Biochemist: The target is pyridoxamine 5'-phosphate oxidase from the Terrabacteria group: MASWREFSQAAPEMATQARALLDAHKHKTMATLRRDGSPRISGIEIEFTGDDVTLGMMPESMKLRDVQHDPRIAIHSPSLGATNDEEAKTAPRWKGDAKFSGSLEAIPLPGEDAVPGSYFRVNISEVVLTHLSADGQELVIESWTPDHGQRSVNRT

The starting minibinder is: MSFKEQLIDLAKELIVSPEKHAVLQKIRDLLDKNGVNSMFLFGDPDDQTDEALEKFAKQLLKKLQN

Backbone model:
């Protein structure tokens, strides 16, 4: 597993693009595992703090109970899109999606001004970036893991 | 009234209010105006139960009054 810094040093262009997609809106989507292994989807905000992606959870939240039992998570970049046909005509082109998976590691409050909560850093197992090629003709799928590094496939 | 005093007052209100989500929104607004990260205050409704909000408010008061 790797920190965000290790990922960004290994694949700087991929990390820049993934960061831009993750930062497009403050609310990301997170997957956690219930005690029975079934998935949970919840909202999450993330922060890039020092070498790490960090996040916090409210006391007694259901996602907190999930990660205390099984720390595995995945996070997807914000979903942005038109809500009707008129918005679709003027909406910006889709710029891609970023997602990463890994496990949460508990950390102390990230500063004296932090509100109470449970705080974590992400130990990354995989990053996936999808976007269109420059000419818009191909879907580019990039993946990164600490073991195999950056890989890319194009699909028509 | 200072930011800290306002936040103390809202935390006390959050503990006792029957309308906890309305008070939580006031807390979020105050934090945003003052540039304080409210990282965990947004999520699905199951994460913002009355029990969770009361526990958060008590922890917040303890931090602010020390």
């Amino acid at each position: 597993m790797a920190s965000w810094r290790e990922f960004s040093q290994a694949a700087p262009e991929m990390a820049t693009q993934a960061r831009a997609l993750l930062d497009a809106h403050k609310h990301k989507t997170m997957a956690t595992l219930r005690r029975d292994g079934s998935p949970r989807i919840s909202g999450i905000e993330i922060e890039f703090t020092g070498d790490d992606v960090t996040l916090g959870m409210m006391p007694e939240s259901m996602k907190l109970r999930d990660v205390q039992h099984d720390p595995r998570i995945a996070i997807h970049s914000p979903s942005l899109g038109a809500t009707n046909d008129e918005e679709a005509k003027t909406a910006p082109r889709w710029k891609g999606d970023a997602k990463f998976s890994g496990s949460l590691e508990a950390i102390p409050l990230p500063g004296e001004d932090a509100v109470p909560g449970s705080y974590f850093r992400v130990n990354i197992s995989e990053v996936v970036l999808t976007h269109l090629s420059a000419d818009g003709q191909e879907l580019v799928i990039e993946s990164w893991t600490p073991d195999h590094g950056q890989r890319s496939v194009n699909r028509t | 009234m200072s930011f800290k005093e306002q936040l103390i007052d809202l935390a006390k209100e959050l503990i006792v209010s029957p309308e906890k989500h309305a008070v939580l929104q006031k807390i979020r607004d105050l934090l945003d105006k003052n540039g304080v990260n409210s990282m965990f205050l947004f999520g699905d409704p199951d994460d913002q139960t009355d029990e969770a909000l009361e526990k958060f408010a008590k922890q917040l008061l303890k931090k602010l009054q020390n």

Structural biologist: Every structure and outcome here is a computed prediction, with no experiment to confirm it.

Biochemist: How does the binder change Q59E look for binding?

Structural biologist: Unremarkable, with predicted binding about the same. In helix 3, glutamate keeps glutamine's contact with target P116 and adds P59. The start remains the working design.

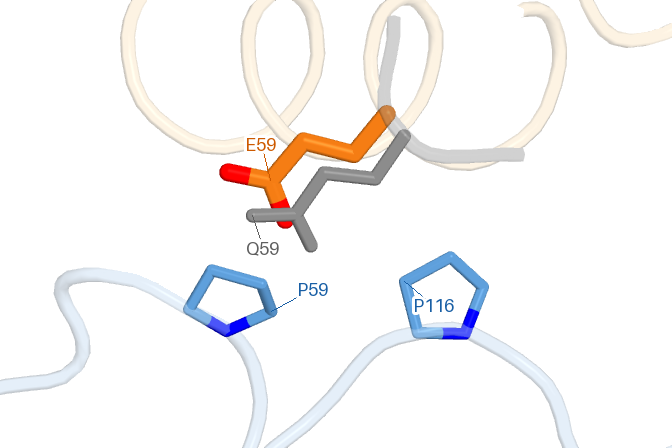
Q59E beside target P59 and P116, with the old side chain gray, the new one orange and target residues blue. These views use one predicted model apiece and draw its polar contacts as dashes; the discussion ignores those that don't recur across predictions.

Biochemist: Does binding get worse or better with D32E and F42Y?

Structural biologist: Better, the model predicts. Position 32 in helix 2, previously without a steady contact, gains a salt bridge to target K26. In the binder's loop, tyrosine keeps phenylalanine's contact with target H27 and adds G43, I44 and E45. Longer reach may help either side chain, but their effects can't be separated. Both enter the working design.

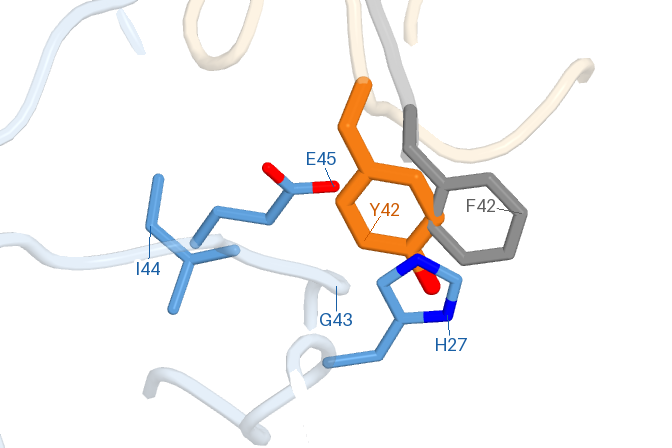
F42Y with target H27, G43, I44 and E45.

Biochemist: Any binding benefit from Q48Y with Q59M?

Structural biologist: None; the pair is a predicted liability. Loop residue 48 adds target S61 to its M58 contact, and residue 59 adds target P116 to P59. However, binder F40 loses its backbone hydrogen bond to target M58, which may outweigh those gains.

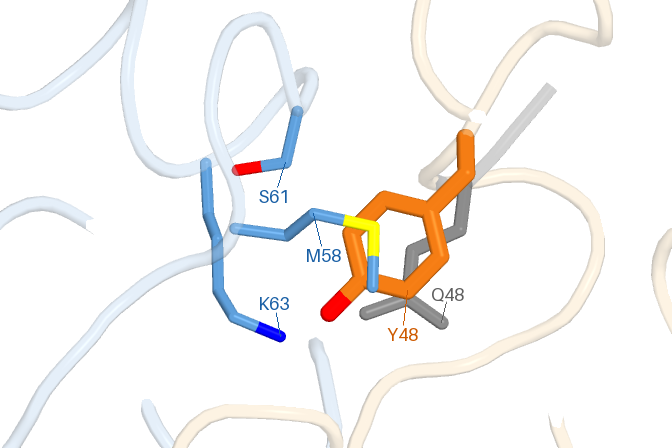
Q48Y with target M58, S61 and K63.

Biochemist: In the model, does R28A tighten or loosen the complex?

Structural biologist: It loosens the modelled complex. This helix 2 arginine forms a salt bridge with target E45, despite lying near the positive target K26. Alanine makes no steady contact, so the lost charge pair is a likely cause.

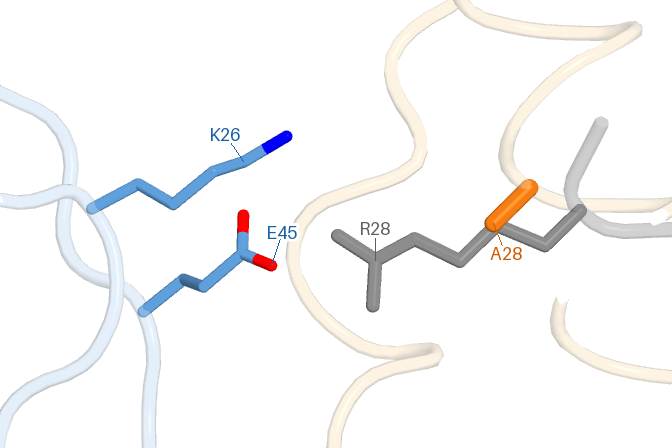
R28A with target K26 and E45.

Biochemist: How does D47S look?

Structural biologist: Poor; predicted binding deteriorates. The loop aspartate hydrogen-bonds to the backbone of target M62 and K63 and forms a salt bridge with that lysine. Serine, shorter and neutral, only grazes the site.

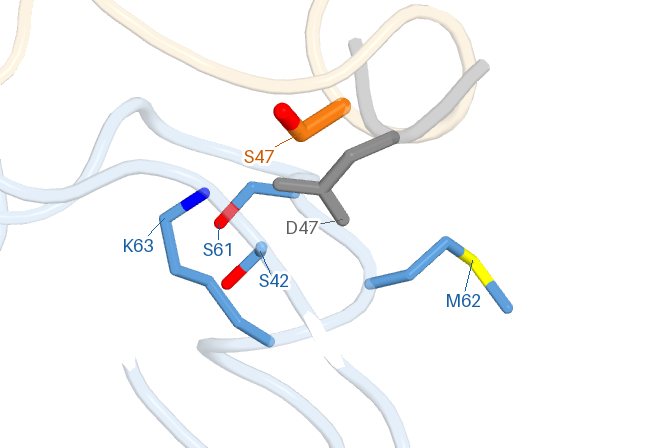
D47S with target S42, S61, M62 and K63.

Biochemist: Is binding worse or better with D47Y and Q48L?

Structural biologist: Far worse, by the prediction. Tyrosine hydrogen-bonds to target R40 and still touches M62, but gives up aspartate's backbone bonds and salt bridge. Leucine retains glutamine's contact with target M58. That suggests position 47 is responsible, though this round doesn't isolate it.

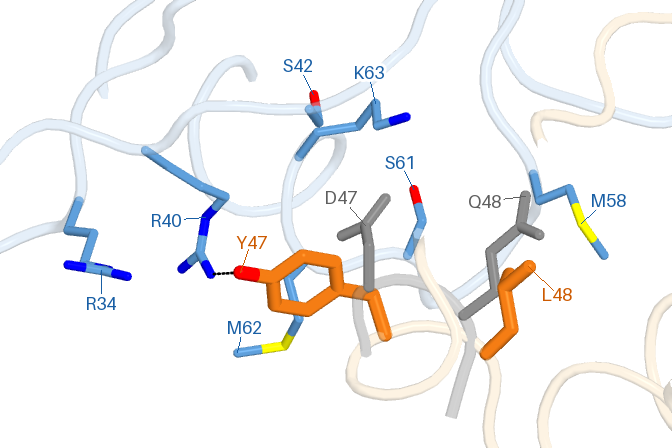
D47Y and Q48L with target R40, M58, M62 and K63.

Biochemist: Any benefit from E32W with D47M?

Structural biologist: None; they are a large predicted liability. The model can't place this binder reliably, so its new contacts are unknown. Both changes remove acids that pair with target lysines, K26 and K63 respectively, which plausibly costs the binder its anchoring.

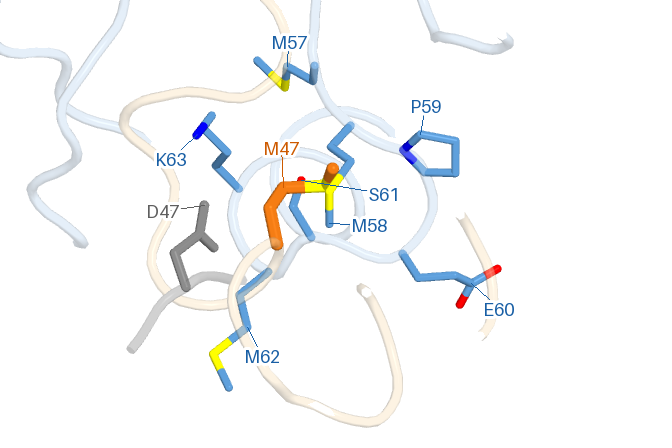
D47M, laid onto the earlier design's pose, with target M57 through K63.

Biochemist: Does R28H tighten or loosen the complex?

Structural biologist: It loosens the modelled complex greatly. Histidine, shorter than arginine and mostly neutral, loses the bridge to target E45 and finds no steady partner. The contacts don't explain why the setback is larger than with alanine.

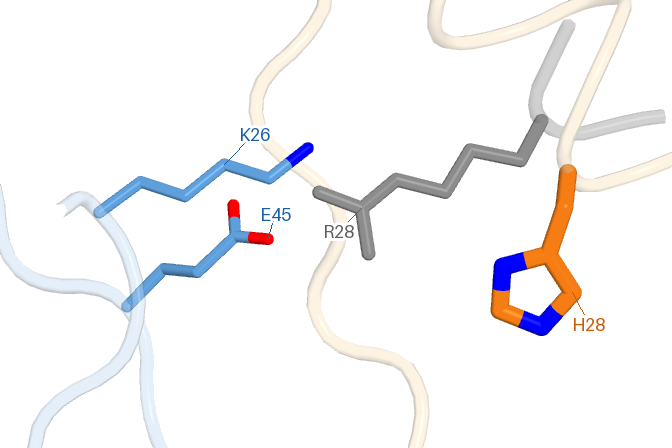
R28H with target K26 and E45.

Biochemist: How does L64M look for binding?

Structural biologist: Unremarkable; predicted binding is essentially unchanged. This helix 3 leucine only brushes target A114, and methionine has no lasting contact, so little seems at stake. The working design keeps leucine.

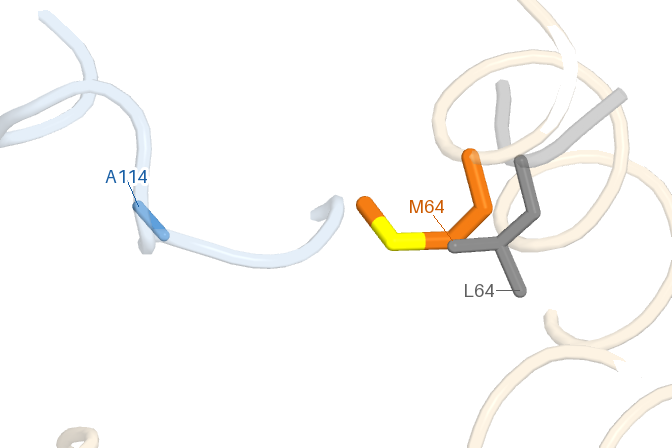
L64M with target A114.

Biochemist: Does binding get worse or better with R28K?

Structural biologist: Better, according to the prediction. Lysine keeps the salt bridge to target E45 without arginine's close approach to target K26, so it probably preserves the attraction with less repulsion. Binder M39 also gains contact with target Y119. R28K joins the working design.

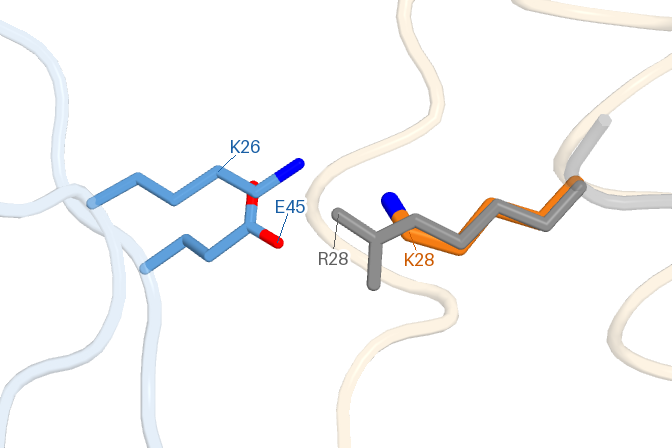
R28K with target K26 and E45.

Biochemist: Any benefit from N37S with M39K?

Structural biologist: None; these loop changes are a predicted liability. Serine loses asparagine's hydrogen bond to target E47. Lysine stays against target E45 and E47 and bonds to the I46 backbone, but loses methionine's contacts with L55 and Y119. Either the missing hydrogen bond or the reduced nonpolar packing could matter.

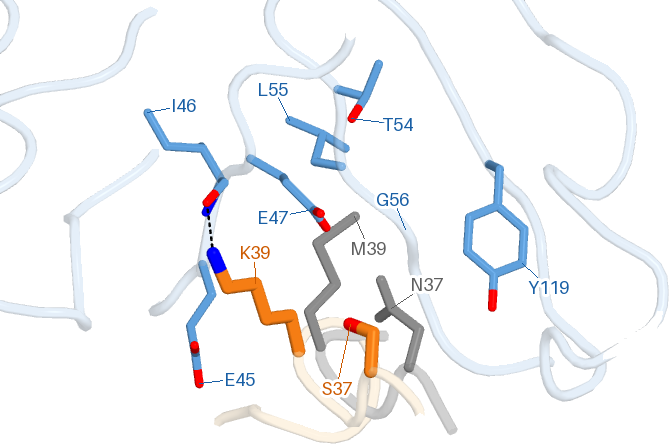
M39K and N37S with target E45, I46, E47, L55 and Y119.

Biochemist: Do N37D and K63R tighten or loosen the complex?

Structural biologist: They loosen the modelled complex sharply. Aspartate replaces the hydrogen bond to target E47 with a like charge beside it. In helix 3, arginine trades lysine's backbone bond to target D113 for one to A114 and rests against L109 and P116. Repulsion between the acids is a plausible cause, but neither change appears alone.

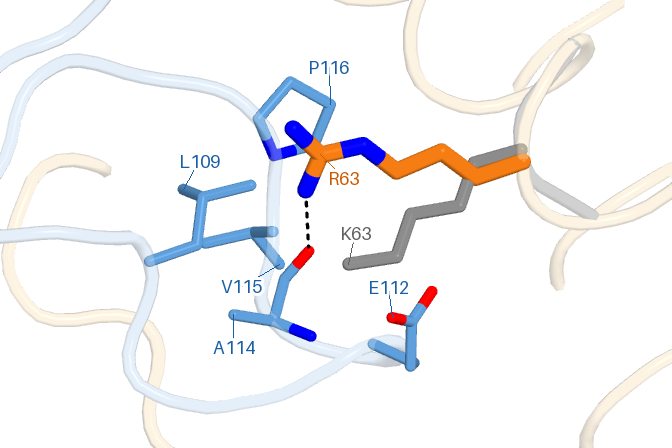
K63R, with the old binder laid onto the new pose, beside target L109, A114 and P116.

Biochemist: How do K26R and M39I look?

Structural biologist: Poor; predicted binding deteriorates. Binder position 26, in helix 2, has no steady target contact either way. Isoleucine keeps methionine's partners and adds target I46, so the contacts don't explain the decline. Its branched shape might suit the loop less well.

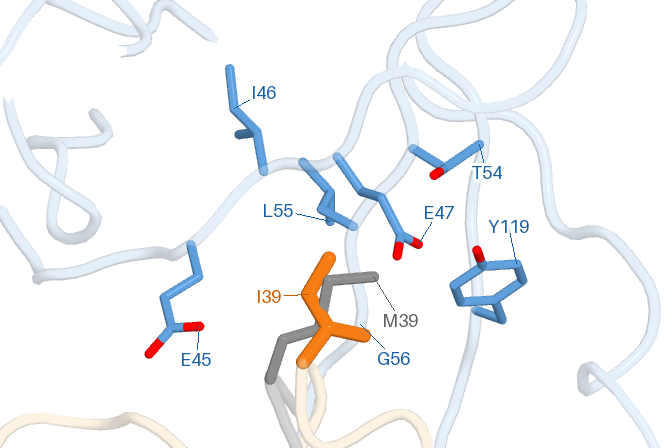
M39I with target E45, I46, E47, L55 and Y119.

Biochemist: Is binding worse or better with V16E and F40A?

Structural biologist: Better, the model predicts. Position 16 in helix 1 has no steady target contact before or after. In the loop, alanine gives up phenylalanine's contacts with target V115, P116 and G117, but keeps G56, M57, Y119 and the backbone bond to M58. Binder L24 now reaches target M58 and binder L41 reaches target V115, although binder K28 loses its salt bridge. A smaller side chain may let its neighbours settle closer, but V16E could contribute too. Both are carried forward.

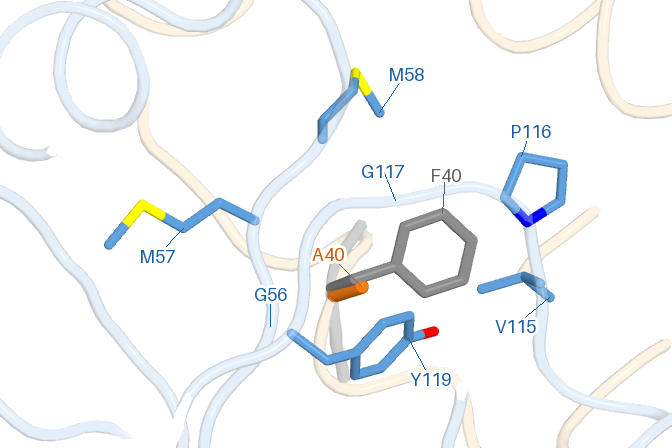
F40A with target G56 through M58, V115 through G117, and Y119.

Biochemist: Any binding benefit from L41R?

Structural biologist: None; it's a severe predicted liability. The loop leucine lies against target M58 and V115, whereas arginine hydrogen-bonds to target H27. The binder shifts, and its A40 loses the backbone bond to target M58. A charged group probably suits leucine's nonpolar site badly.

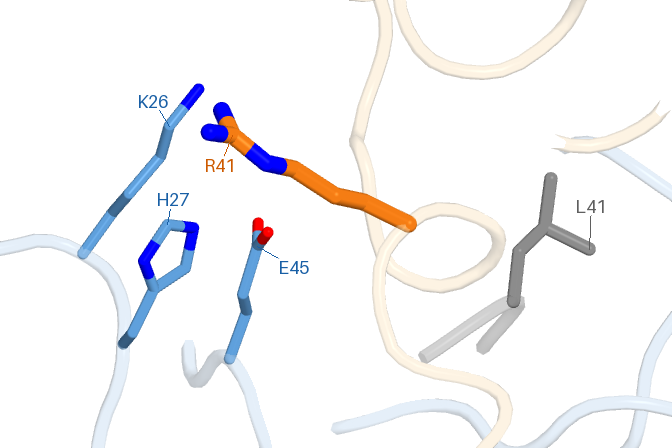
L41R, with the old binder laid onto the new pose, beside target K26, H27 and E45.

Biochemist: Do L41F and D47I tighten or loosen the complex?

Structural biologist: They loosen the modelled complex drastically, leaving no trustworthy arrangement from which to read contacts. Phenylalanine may crowd leucine's place by target M58 and V115, and isoleucine cannot reproduce aspartate's side-chain bonds at target M62 and K63. Either could be responsible.

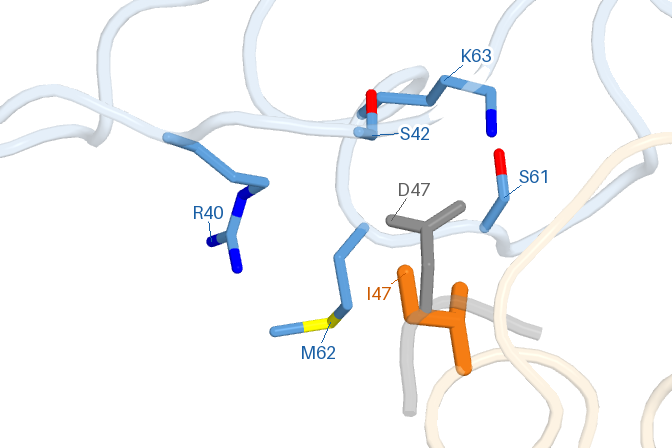
D47I with target R40, S42, S61, M62 and K63.

Biochemist: Which design comes out best overall?

Structural biologist: The one carrying V16E, R28K, D32E, F40A and F42Y, predicted to bind far better than the start: MSFKEQLIDLAKELIESPEKHAVLQKIKDLLEKNGVNSMALYGDPDDQTDEALEKFAKQLLKKLQN

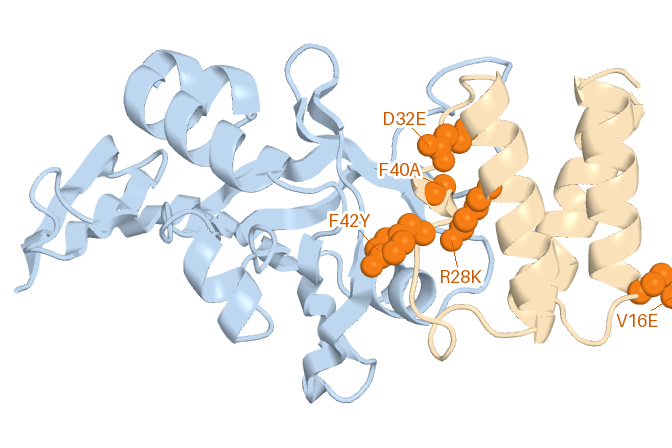
The whole final complex, with the target pale blue, the binder pale orange and side chains that differ from the start as orange spheres.

Biochemist: What does this target want from a binder?

Structural biologist: The predictions favor an interface built around the binder's loop. That means aspartate at 47 for target M62 and K63, a neutral hydrogen-bonding asparagine at 37 for target E47, and flexible, nonpolar methionine at 39 for target L55 and Y119. Leucine suits 41, against target M58 and V115. A small residue at 40, keeping its backbone bond to target M58, and tyrosine at 42 are also favored, though evidence for 37, 39, 40 and 42 comes only from paired changes.

In helix 2, the predictions prefer lysine at 28 and possibly glutamate at 32. Helix 3 covers target M58 through E60 and P116, and tolerates Q59E or L64M. The predictions argue against removing the acid at 47, putting alanine or histidine at 28 or arginine at 41, and probably against placing an acid beside target E47.